Side-chain changes in a minibinder against a Staphylococcaceae hydrolase

The target was a hydrolase from Staphylococcaceae: MSPALGGWKGSSFLQKYEEDKERLLQEGKIEETAKLNYKTWIPRNRDAELINADVKQLVVDMQLKFLIKPEAKNSCEEIKNEDHILQLKNIRIPVLIINGEYDVEDFHDISEVMIKEIPYVKKITMPNTAHLANLESPKQFLNLISDFFLDNAN

The starting minibinder was: MSLRELLRREGISVARPDPDDPGFAIDLSELLDPESPARAVVFLGSFGADPENEEIIREAIRRRH

Folding the sequences together gives this model.
């Protein structure tokens, strides 16, 4: 299984997700795969009825469009960057990490390693969002990007 | 021009190679290349291909210039 970051050992949650996704893709179950992706990455222990219905529809539609493409089979062939976790200290430019509050725990754990190892790093956690924080809170996301630009434009 | 390429020209590297694929692995190759002009933004989530969100980001870039 390809790791979330080169050198990262994925949690049992991510391993099961990847196994389930690969099974559904091998069986040609495109709609079921799109539903799995939504359920895995968006509600994240939140009341699913409180998730914006427009966000749900957008994510499912994006997944259906993506999963029918030939390159969707390559989504299981992750980029092999096995040493990236060992090279964090070599990142010499400013880094902004944006996590959704309810994202899968692996990504919060990875960001903590990045904060420890990257010389010039800042992490912002976006409240009440998960993996697709930019879709759930687009205004806040834009403000974070714009602020980062202004702070580092020189 | 793609949104990823536009962001890269602004010095922002998105550490996700495919914005349409949620849960995809973090790729730090551009951040580790000493010849890259990138200032980094590492999104630990997916960078969806919603045209409305793309336009919001493009507008923010235009306002910077």
């Amino acid at each position: 299984m390809s790791p979330a970051l080169g050198g990262w050992k994925g949690s049992s949650f991510l391993q099961k997700y990847e196994e389930d996704k690969e099974r559904l893709l091998q069986e040609g179950k495109i709609e079921e795969t799109a539903k799995l992706n939504y359920k895995t990455w968006i509600p994240r222990n939140r009341d699913a009825e409180l998730i914006n219905a427009d966000v749900k529809q957008l994510v499912v539609d994006m997944q259906l469009k993506f999963l029918i493409k030939p390159e969707a089979k390559n989504s299981c062939e992750e980029i092999k960057n096995e040493d990236h976790i060992l090279q964090l200290k070599n990142i010499r430019i400013p880094v902004l990490i944006i996590n959704g509050e309810y994202d899968v725990e692996d990504f919060h754990d990875i960001s903590e390693v990045m904060i420890k190892e990257i010389p010039y790093v800042k992490k912002i956690t976006m409240p009440n969002t998960a993996h697709l924080a930019n879709l759930e809170s687009p205004k806040q996301f834009l403000n974070l990007i714009s602020d980062f630009f202004l702070d580092n434009a020189n | 021009m793609s949104l990823r390429e536009l962001l890269r020209r602004e010095g922002i590297s998105v550490a996700r190679p495919d914005p349409d694929d949620p849960g995809f692995a973090i790729d730090l190759s551009e951040l580790l290349d000493p010849e890259s002009p990138a200032r980094a933004v590492v999104f630990l989530g997916s960078f969806g291909a919603d045209p409305e969100n793309e336009e919001i980001i493009r507008e923010a870039i235009r306002r910077r210039h």

Every structure and every effect on binding described here was predicted by computation, not measured.

1. The starting minibinder served as the first template, and its Leu28→Asn change replaced a second-helix residue that lay against the target's Leu5, His84 and Met114. Predicted binding was weaker, and the design could not be placed on the target with confidence. A polar amide was probably a poor substitute for leucine in this largely nonpolar patch.

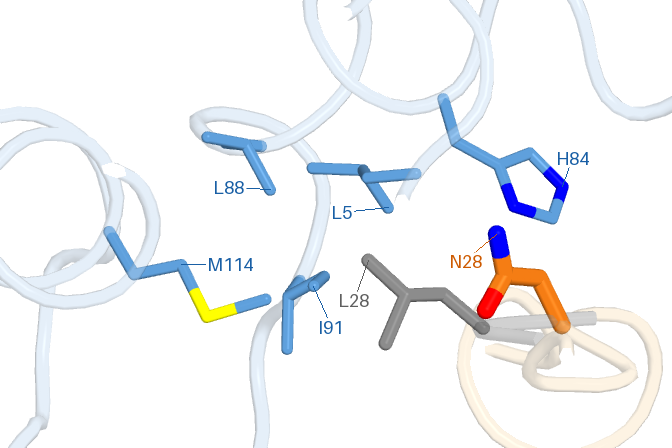
Leu28→Asn overlaid on the template's pose, with the old side chain gray, the new one orange, and target residues including Leu5, His84 and Met114 blue. Throughout, dashed lines are the polar contacts of just the one model drawn; the description keeps to bonds found in a majority of the models.

2. Glu10→Asp shortened a first-helix side chain that touched target Phe149, while Ser46→Ala altered a loop residue whose backbone bonded to that of target His131. Predicted binding was about the same, so the template stood. Asp10 made no lasting contact, but binder Leu7 reached Phe149, and the Ala46 backbone bonded to target Asn134. The new contacts may have offset those lost.

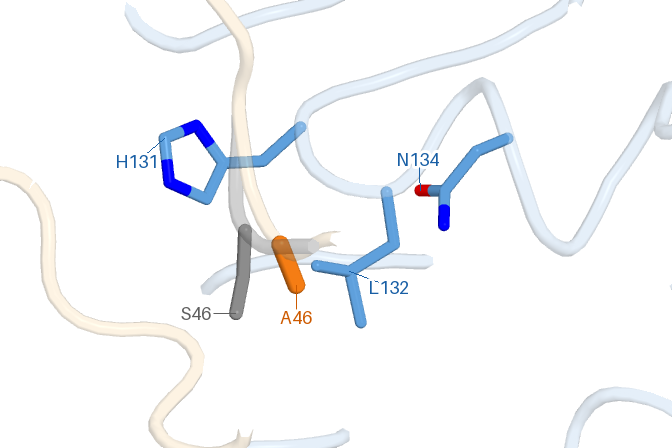
Ser46→Ala beside target His131, Leu132 and Asn134.

3. Leu28→Val, facing target Leu5, His84 and Met114, was combined with Ala40→Asn and Val42→Leu in the second strand. The old strand residues had paired with the backbone of target Pro94, Leu96 and Ile98, and Val42 also touched Val95 and Met114. Predicted binding hardly changed, and the template was retained. Val28 met target His84 and Ile91. Asn40 and Leu42 lost their backbone bonds, the former touching target Phe148 and the latter Leu96 and Ile145. Rearranged packing seemed to compensate for the lost pairing.

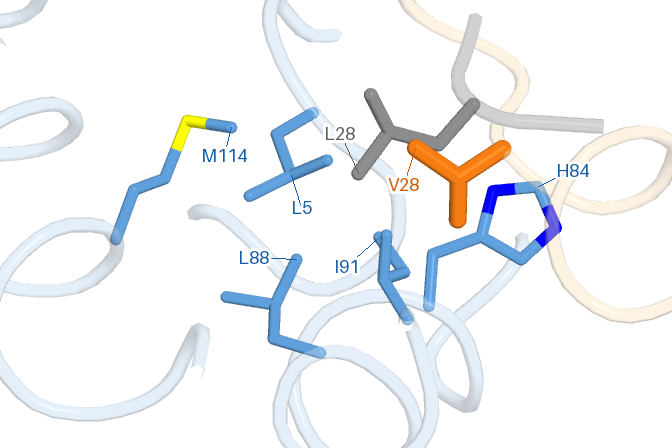
Leu28→Val among target Leu5, His84, Ile91 and Met114.

4. This design carried Ala25→Asp, Arg39→Gly and Val42→Leu. Loop residue Ala25 had grazed target Pro3 and Ala4; in the second strand, Arg39 had bonded to the backbone of target Asn152, and Val42 had rested on Val95 and Met114. Predicted binding weakened, and no reliable bound arrangement emerged. Leu42 had been tolerated in the previous design, so the added charge or a flexible glycine in the strand may have mattered, though neither was tested alone.

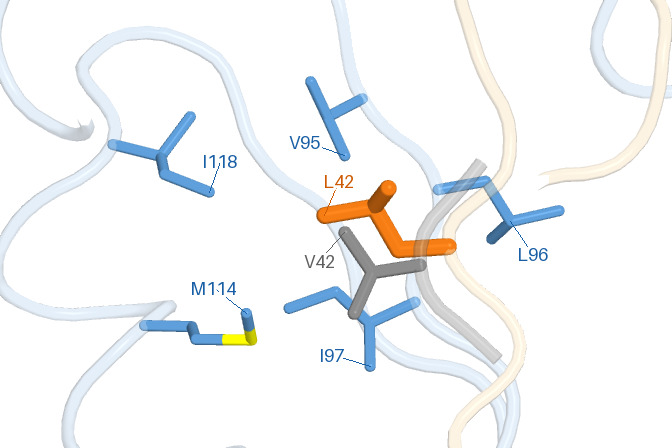
Val42→Leu near target Val95, Leu96, Ile97 and Met114.

5. Two loop residues were changed by Asp18→Lys and Leu44→Val. Asp18 had only brushed target Phe66, whereas Leu44 had nestled among target Ile97, Asn99, Phe107 and Ser111 and paired with the Ile98 backbone. The result was weaker predicted binding, with the binder's placement uncertain. Valine may have been too short for this pocket, although the charge reversal could also have contributed.

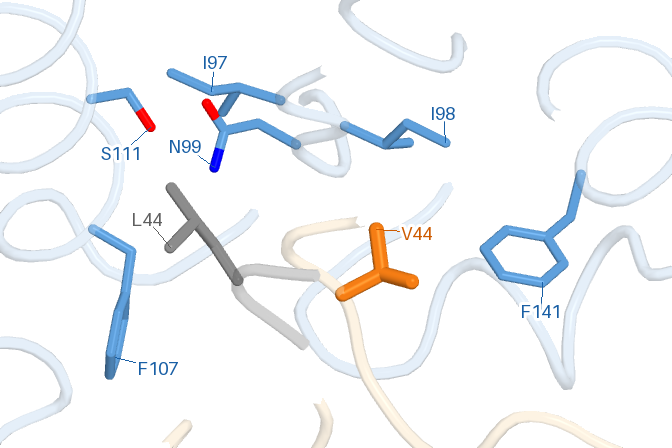
Leu44→Val with target Ile97, Asn99, Phe107 and Ser111.

6. Phe43→Ala removed a second-strand ring that touched target Ile98 and Phe141, and Ile56→Thr altered a third-helix contact with target Leu142. Predicted binding stayed roughly level, and neither change was kept. Ala43 still reached Phe141 and Thr56 still reached Leu142, while binder Ile61 gained contact with target Phe149. Neither large side chain appeared essential in this template.

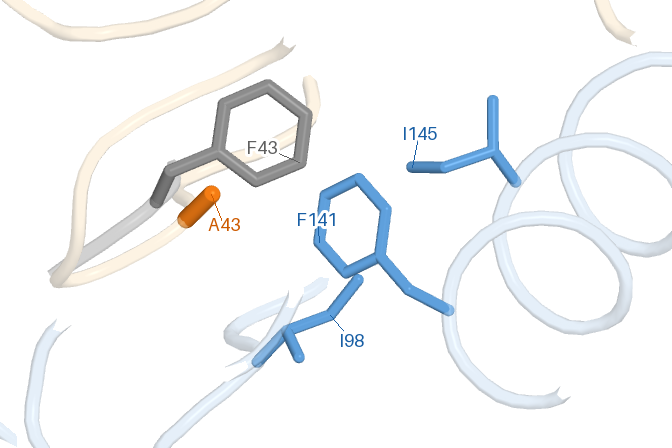
Phe43→Ala facing target Ile98, Phe141 and Ile145.

7. Pro17→Ala replaced a loop residue that had no consistent contact with the target. Predicted binding was stronger, and this design became the template. Ala17 itself only skimmed target His131, but binder Asp21 formed a salt bridge with target Lys21, and binder Pro22 met target Trp41. Removing proline's backbone constraint probably let the surrounding loop settle more favorably.

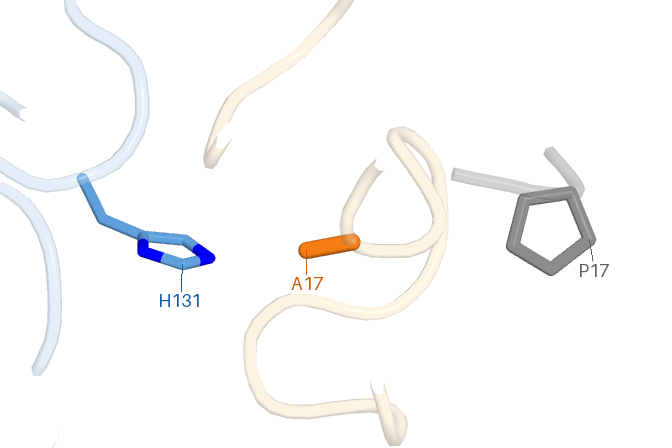
Pro17→Ala near target His131, with the earlier binder overlaid on the new pose.

8. Ser29→Asp, Val42→Ile and Asp50→Tyr came together. Second-helix Ser29 had lightly touched target His84, Val42 had lain against target Val95, Ile97 and Met114, and loop residue Asp50 had lacked a steady partner. Predicted binding became much stronger, and all three changes entered the template. Asp29 hydrogen-bonded to His84, Ile42 preserved the strand pairing, and Tyr50 lay against target Met62 and Leu135. The backbones of binder Ala17 and Pro19 also bonded to target His131 and Lys21, respectively. A hydrogen-bond acceptor, a strand-favoring side chain and a ring covering nonpolar surface could each have helped, but their shares could not be separated.

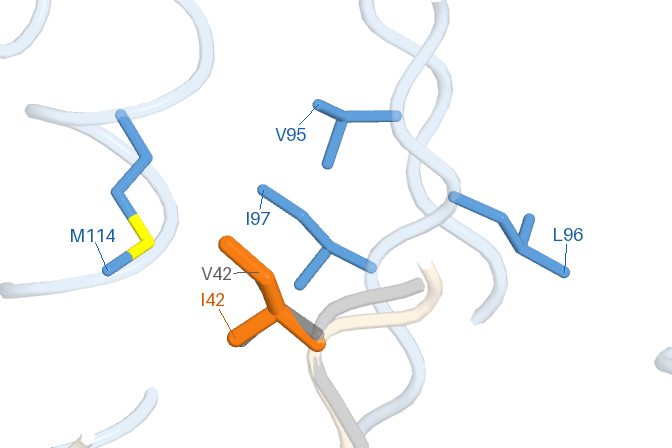
Val42→Ile alongside target Val95, Leu96, Ile97 and Met114.

9. Leu44→Pro altered the residue that paired with target Ile98 and filled the space by Ile97, Asn99, Phe107 and Ser111. Binding was predicted to be much weaker. Pro44 touched only target His131, and the recently gained bonds from binder Ala17 and Pro19 disappeared. Proline lacks both a backbone NH and leucine's reach; together with the valine design, this suggested that the pocket needed a longer side chain.

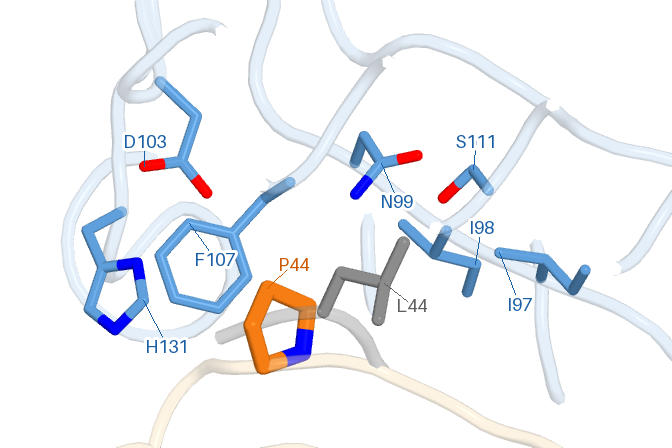
Leu44→Pro with target Ile97, Ile98, Phe107 and His131.

10. Arg39→Pro was paired with Gly45→Gln. Arg39 had touched target Phe148 and bonded to the Asn152 backbone, while loop residue Gly45 had just reached target His131. Much weaker predicted binding followed. Both new residues made only glancing contacts, and binder Ala17 and Pro19 again lost their bonds. Proline may have disturbed the strand, or glutamine may have crowded the loop.

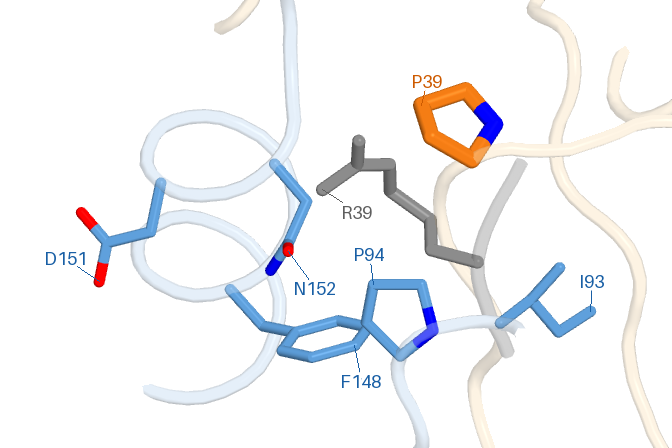
Arg39→Pro near target Ile93, Pro94, Phe148 and Asn152.

11. Gly45→Ala alone added a methyl group where glycine had brushed target His131. Predicted binding was far weaker. Ala45 rested on His131 and bonded to it through its backbone, yet binder Pro19, Asp20 and Gly23 lost hydrogen bonds to target Lys21, Gln63 and Ala4, respectively. In keeping with the glutamine design, glycine's small size or backbone freedom seemed necessary to seat the other loop.

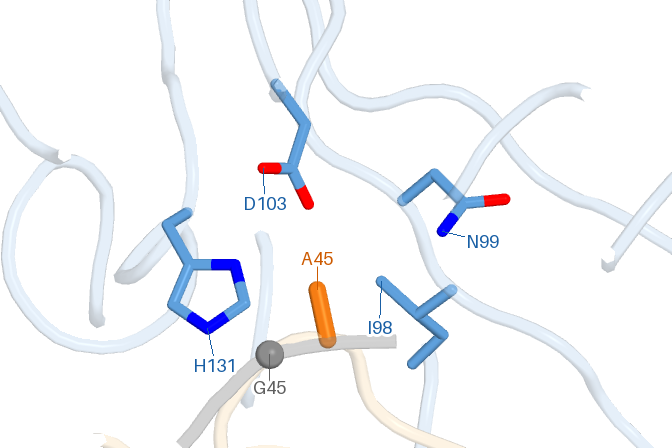
Gly45→Ala beside target Ile98, Asn99, Asp103 and His131.

12. Ala15→Leu and Arg16→Trp changed two first-strand residues, neither in steady contact with the target. Predicted binding strengthened, making this design the template. The new side chains also found no lasting partner, although binder Pro22 met target Cys76 and binder Arg39 bonded to the backbone of target Phe148. Direct contacts did not explain the gain, which may have arisen through the binder's own fold.

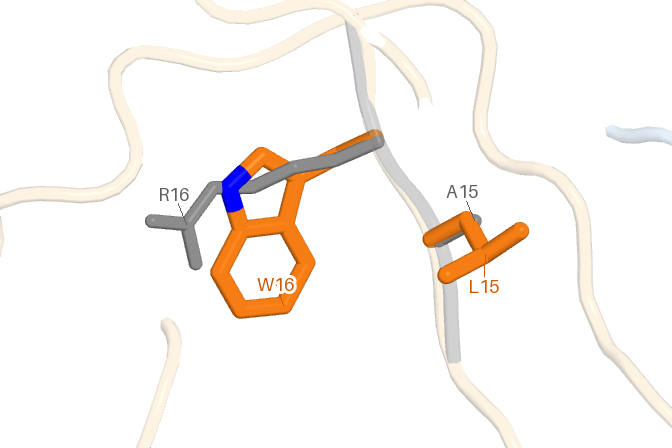
Ala15→Leu and Arg16→Trp, with no target residue near enough to draw.

13. Arg63→Val replaced a third-helix residue that leaned on target Leu142 and hydrogen-bonded to Asn143. The design had much weaker predicted binding. Val63 merely grazed target Ser146, and the distant bonds from binder Ala17 and Pro19 were lost. Arginine probably suited this site because its long stem supplied packing while its tip reached a polar partner.

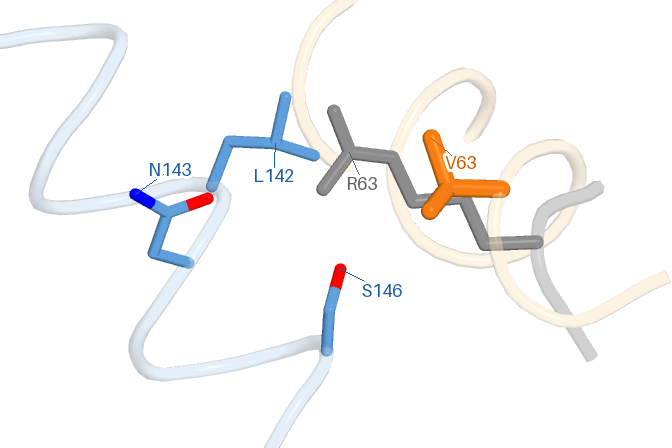
Arg63→Val opposite target Leu142, Asn143 and Ser146.

14. Phe24→Met and Pro37→Trp in the loops accompanied Glu52→Tyr in the third helix. Phe24 had sat among target Pro3, Tyr17, Glu18, Trp41 and Phe107; Pro37 had touched target Ile93; and Glu52 had touched target Leu58 and Leu135. Predicted binding weakened sharply. Neither Met24 nor Trp37 held a steady contact, and Tyr52 kept only Leu135. Losing the ring from an aromatic cluster was a plausible cause, though it was not isolated from the other changes.

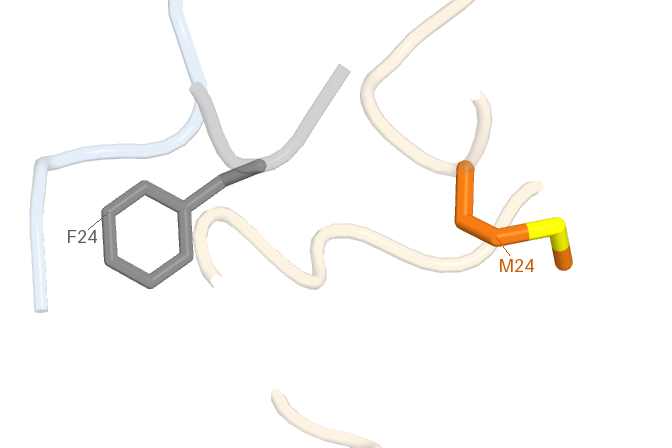
Phe24→Met, with the earlier binder overlaid on the new pose and no target residue near enough to draw.

15. Ser46→Thr altered the residue paired with the backbone of target His131, and Arg63→Tyr replaced the partner of target Leu142 and Asn143. Predicted binding was weaker. Thr46 kept its backbone bond, while Tyr63 retained Leu142 but not the Asn143 bond. Binder Ala17, Pro19 and Asp20 also lost hydrogen bonds. Tyrosine seemed to replace more of arginine's packing than valine had, although threonine's part remained unresolved.

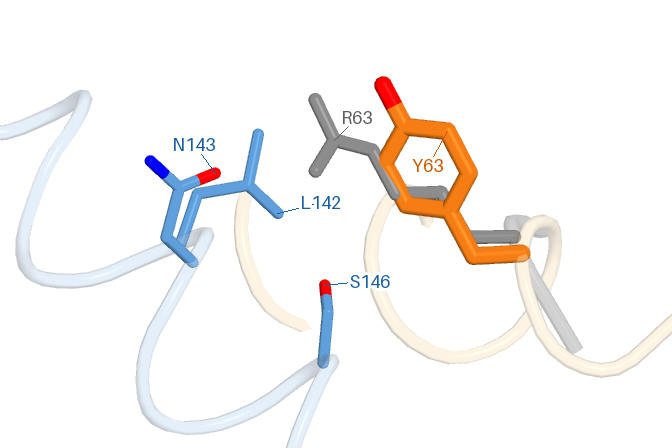
Arg63→Tyr opposite target Leu142, Asn143 and Ser146.

16. Ile42→Tyr enlarged the strand residue that touched target Val95 and Met114 and paired with Leu96 and Ile98. Predicted binding was much weaker. The binder shifted, Tyr42 lost the backbone bonds and lay against target Leu96, Phe141, Ile145 and Phe149, and binder Phe24 left target Tyr17 and Trp41. The ring was probably too large for the original site. Leucine had also lost this pairing, suggesting that β-branched side chains preserved it best.

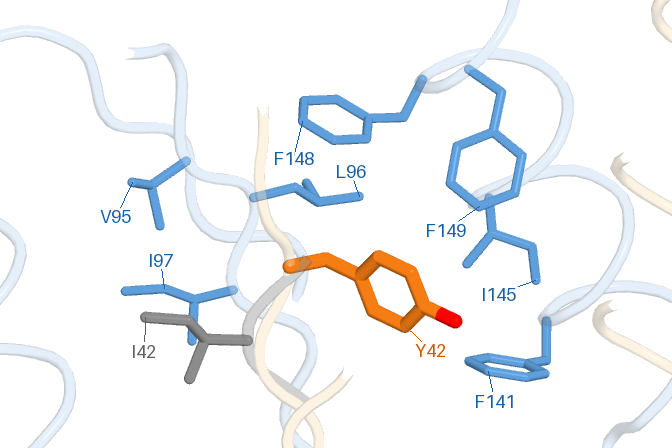
Ile42→Tyr with target Val95, Leu96, Phe141, Ile145 and Phe149.

Design 12 was the best overall, with much stronger predicted binding than the start and a confidently modelled interface. It carried Ala15→Leu, Arg16→Trp, Pro17→Ala, Ser29→Asp, Val42→Ile and Asp50→Tyr.

Its sequence was: MSLRELLRREGISVLWADPDDPGFAIDLDELLDPESPARAVIFLGSFGAYPENEEIIREAIRRRH

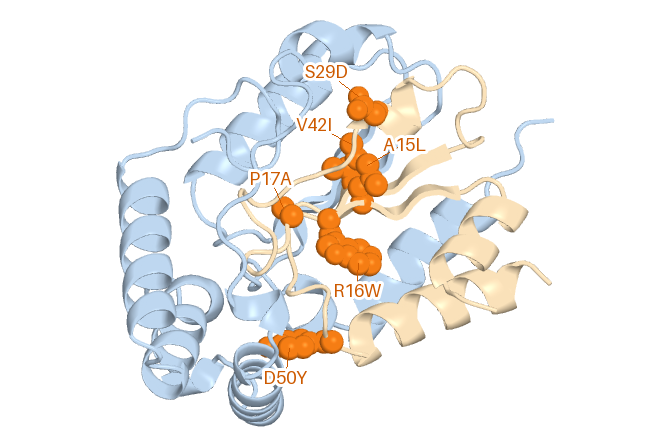
The final complex, with the target pale blue, the binder pale orange, and side chains that differ from the start as orange spheres.

The predictions favored a binder whose residues 40 to 44 paired with the target backbone from Pro94 to Ile98, with isoleucine or valine at 42, leucine at 44 and glycine following at 45. Around this core they favored a nonpolar residue at binder position 28, alanine over proline at 17, and arginine at 63 to reach target Leu142 and Asn143. Combined changes gave less certain support to the binder's aromatic Phe24 and Tyr50, its hydrogen-bonding Asp29 and Arg39, and its Leu15 and Trp16 pair. The binder choices they disfavored were a polar amide at 28, a bulky ring at 42, proline or probably a shorter side chain at 44, even a methyl group at 45, and a short nonpolar residue at 63.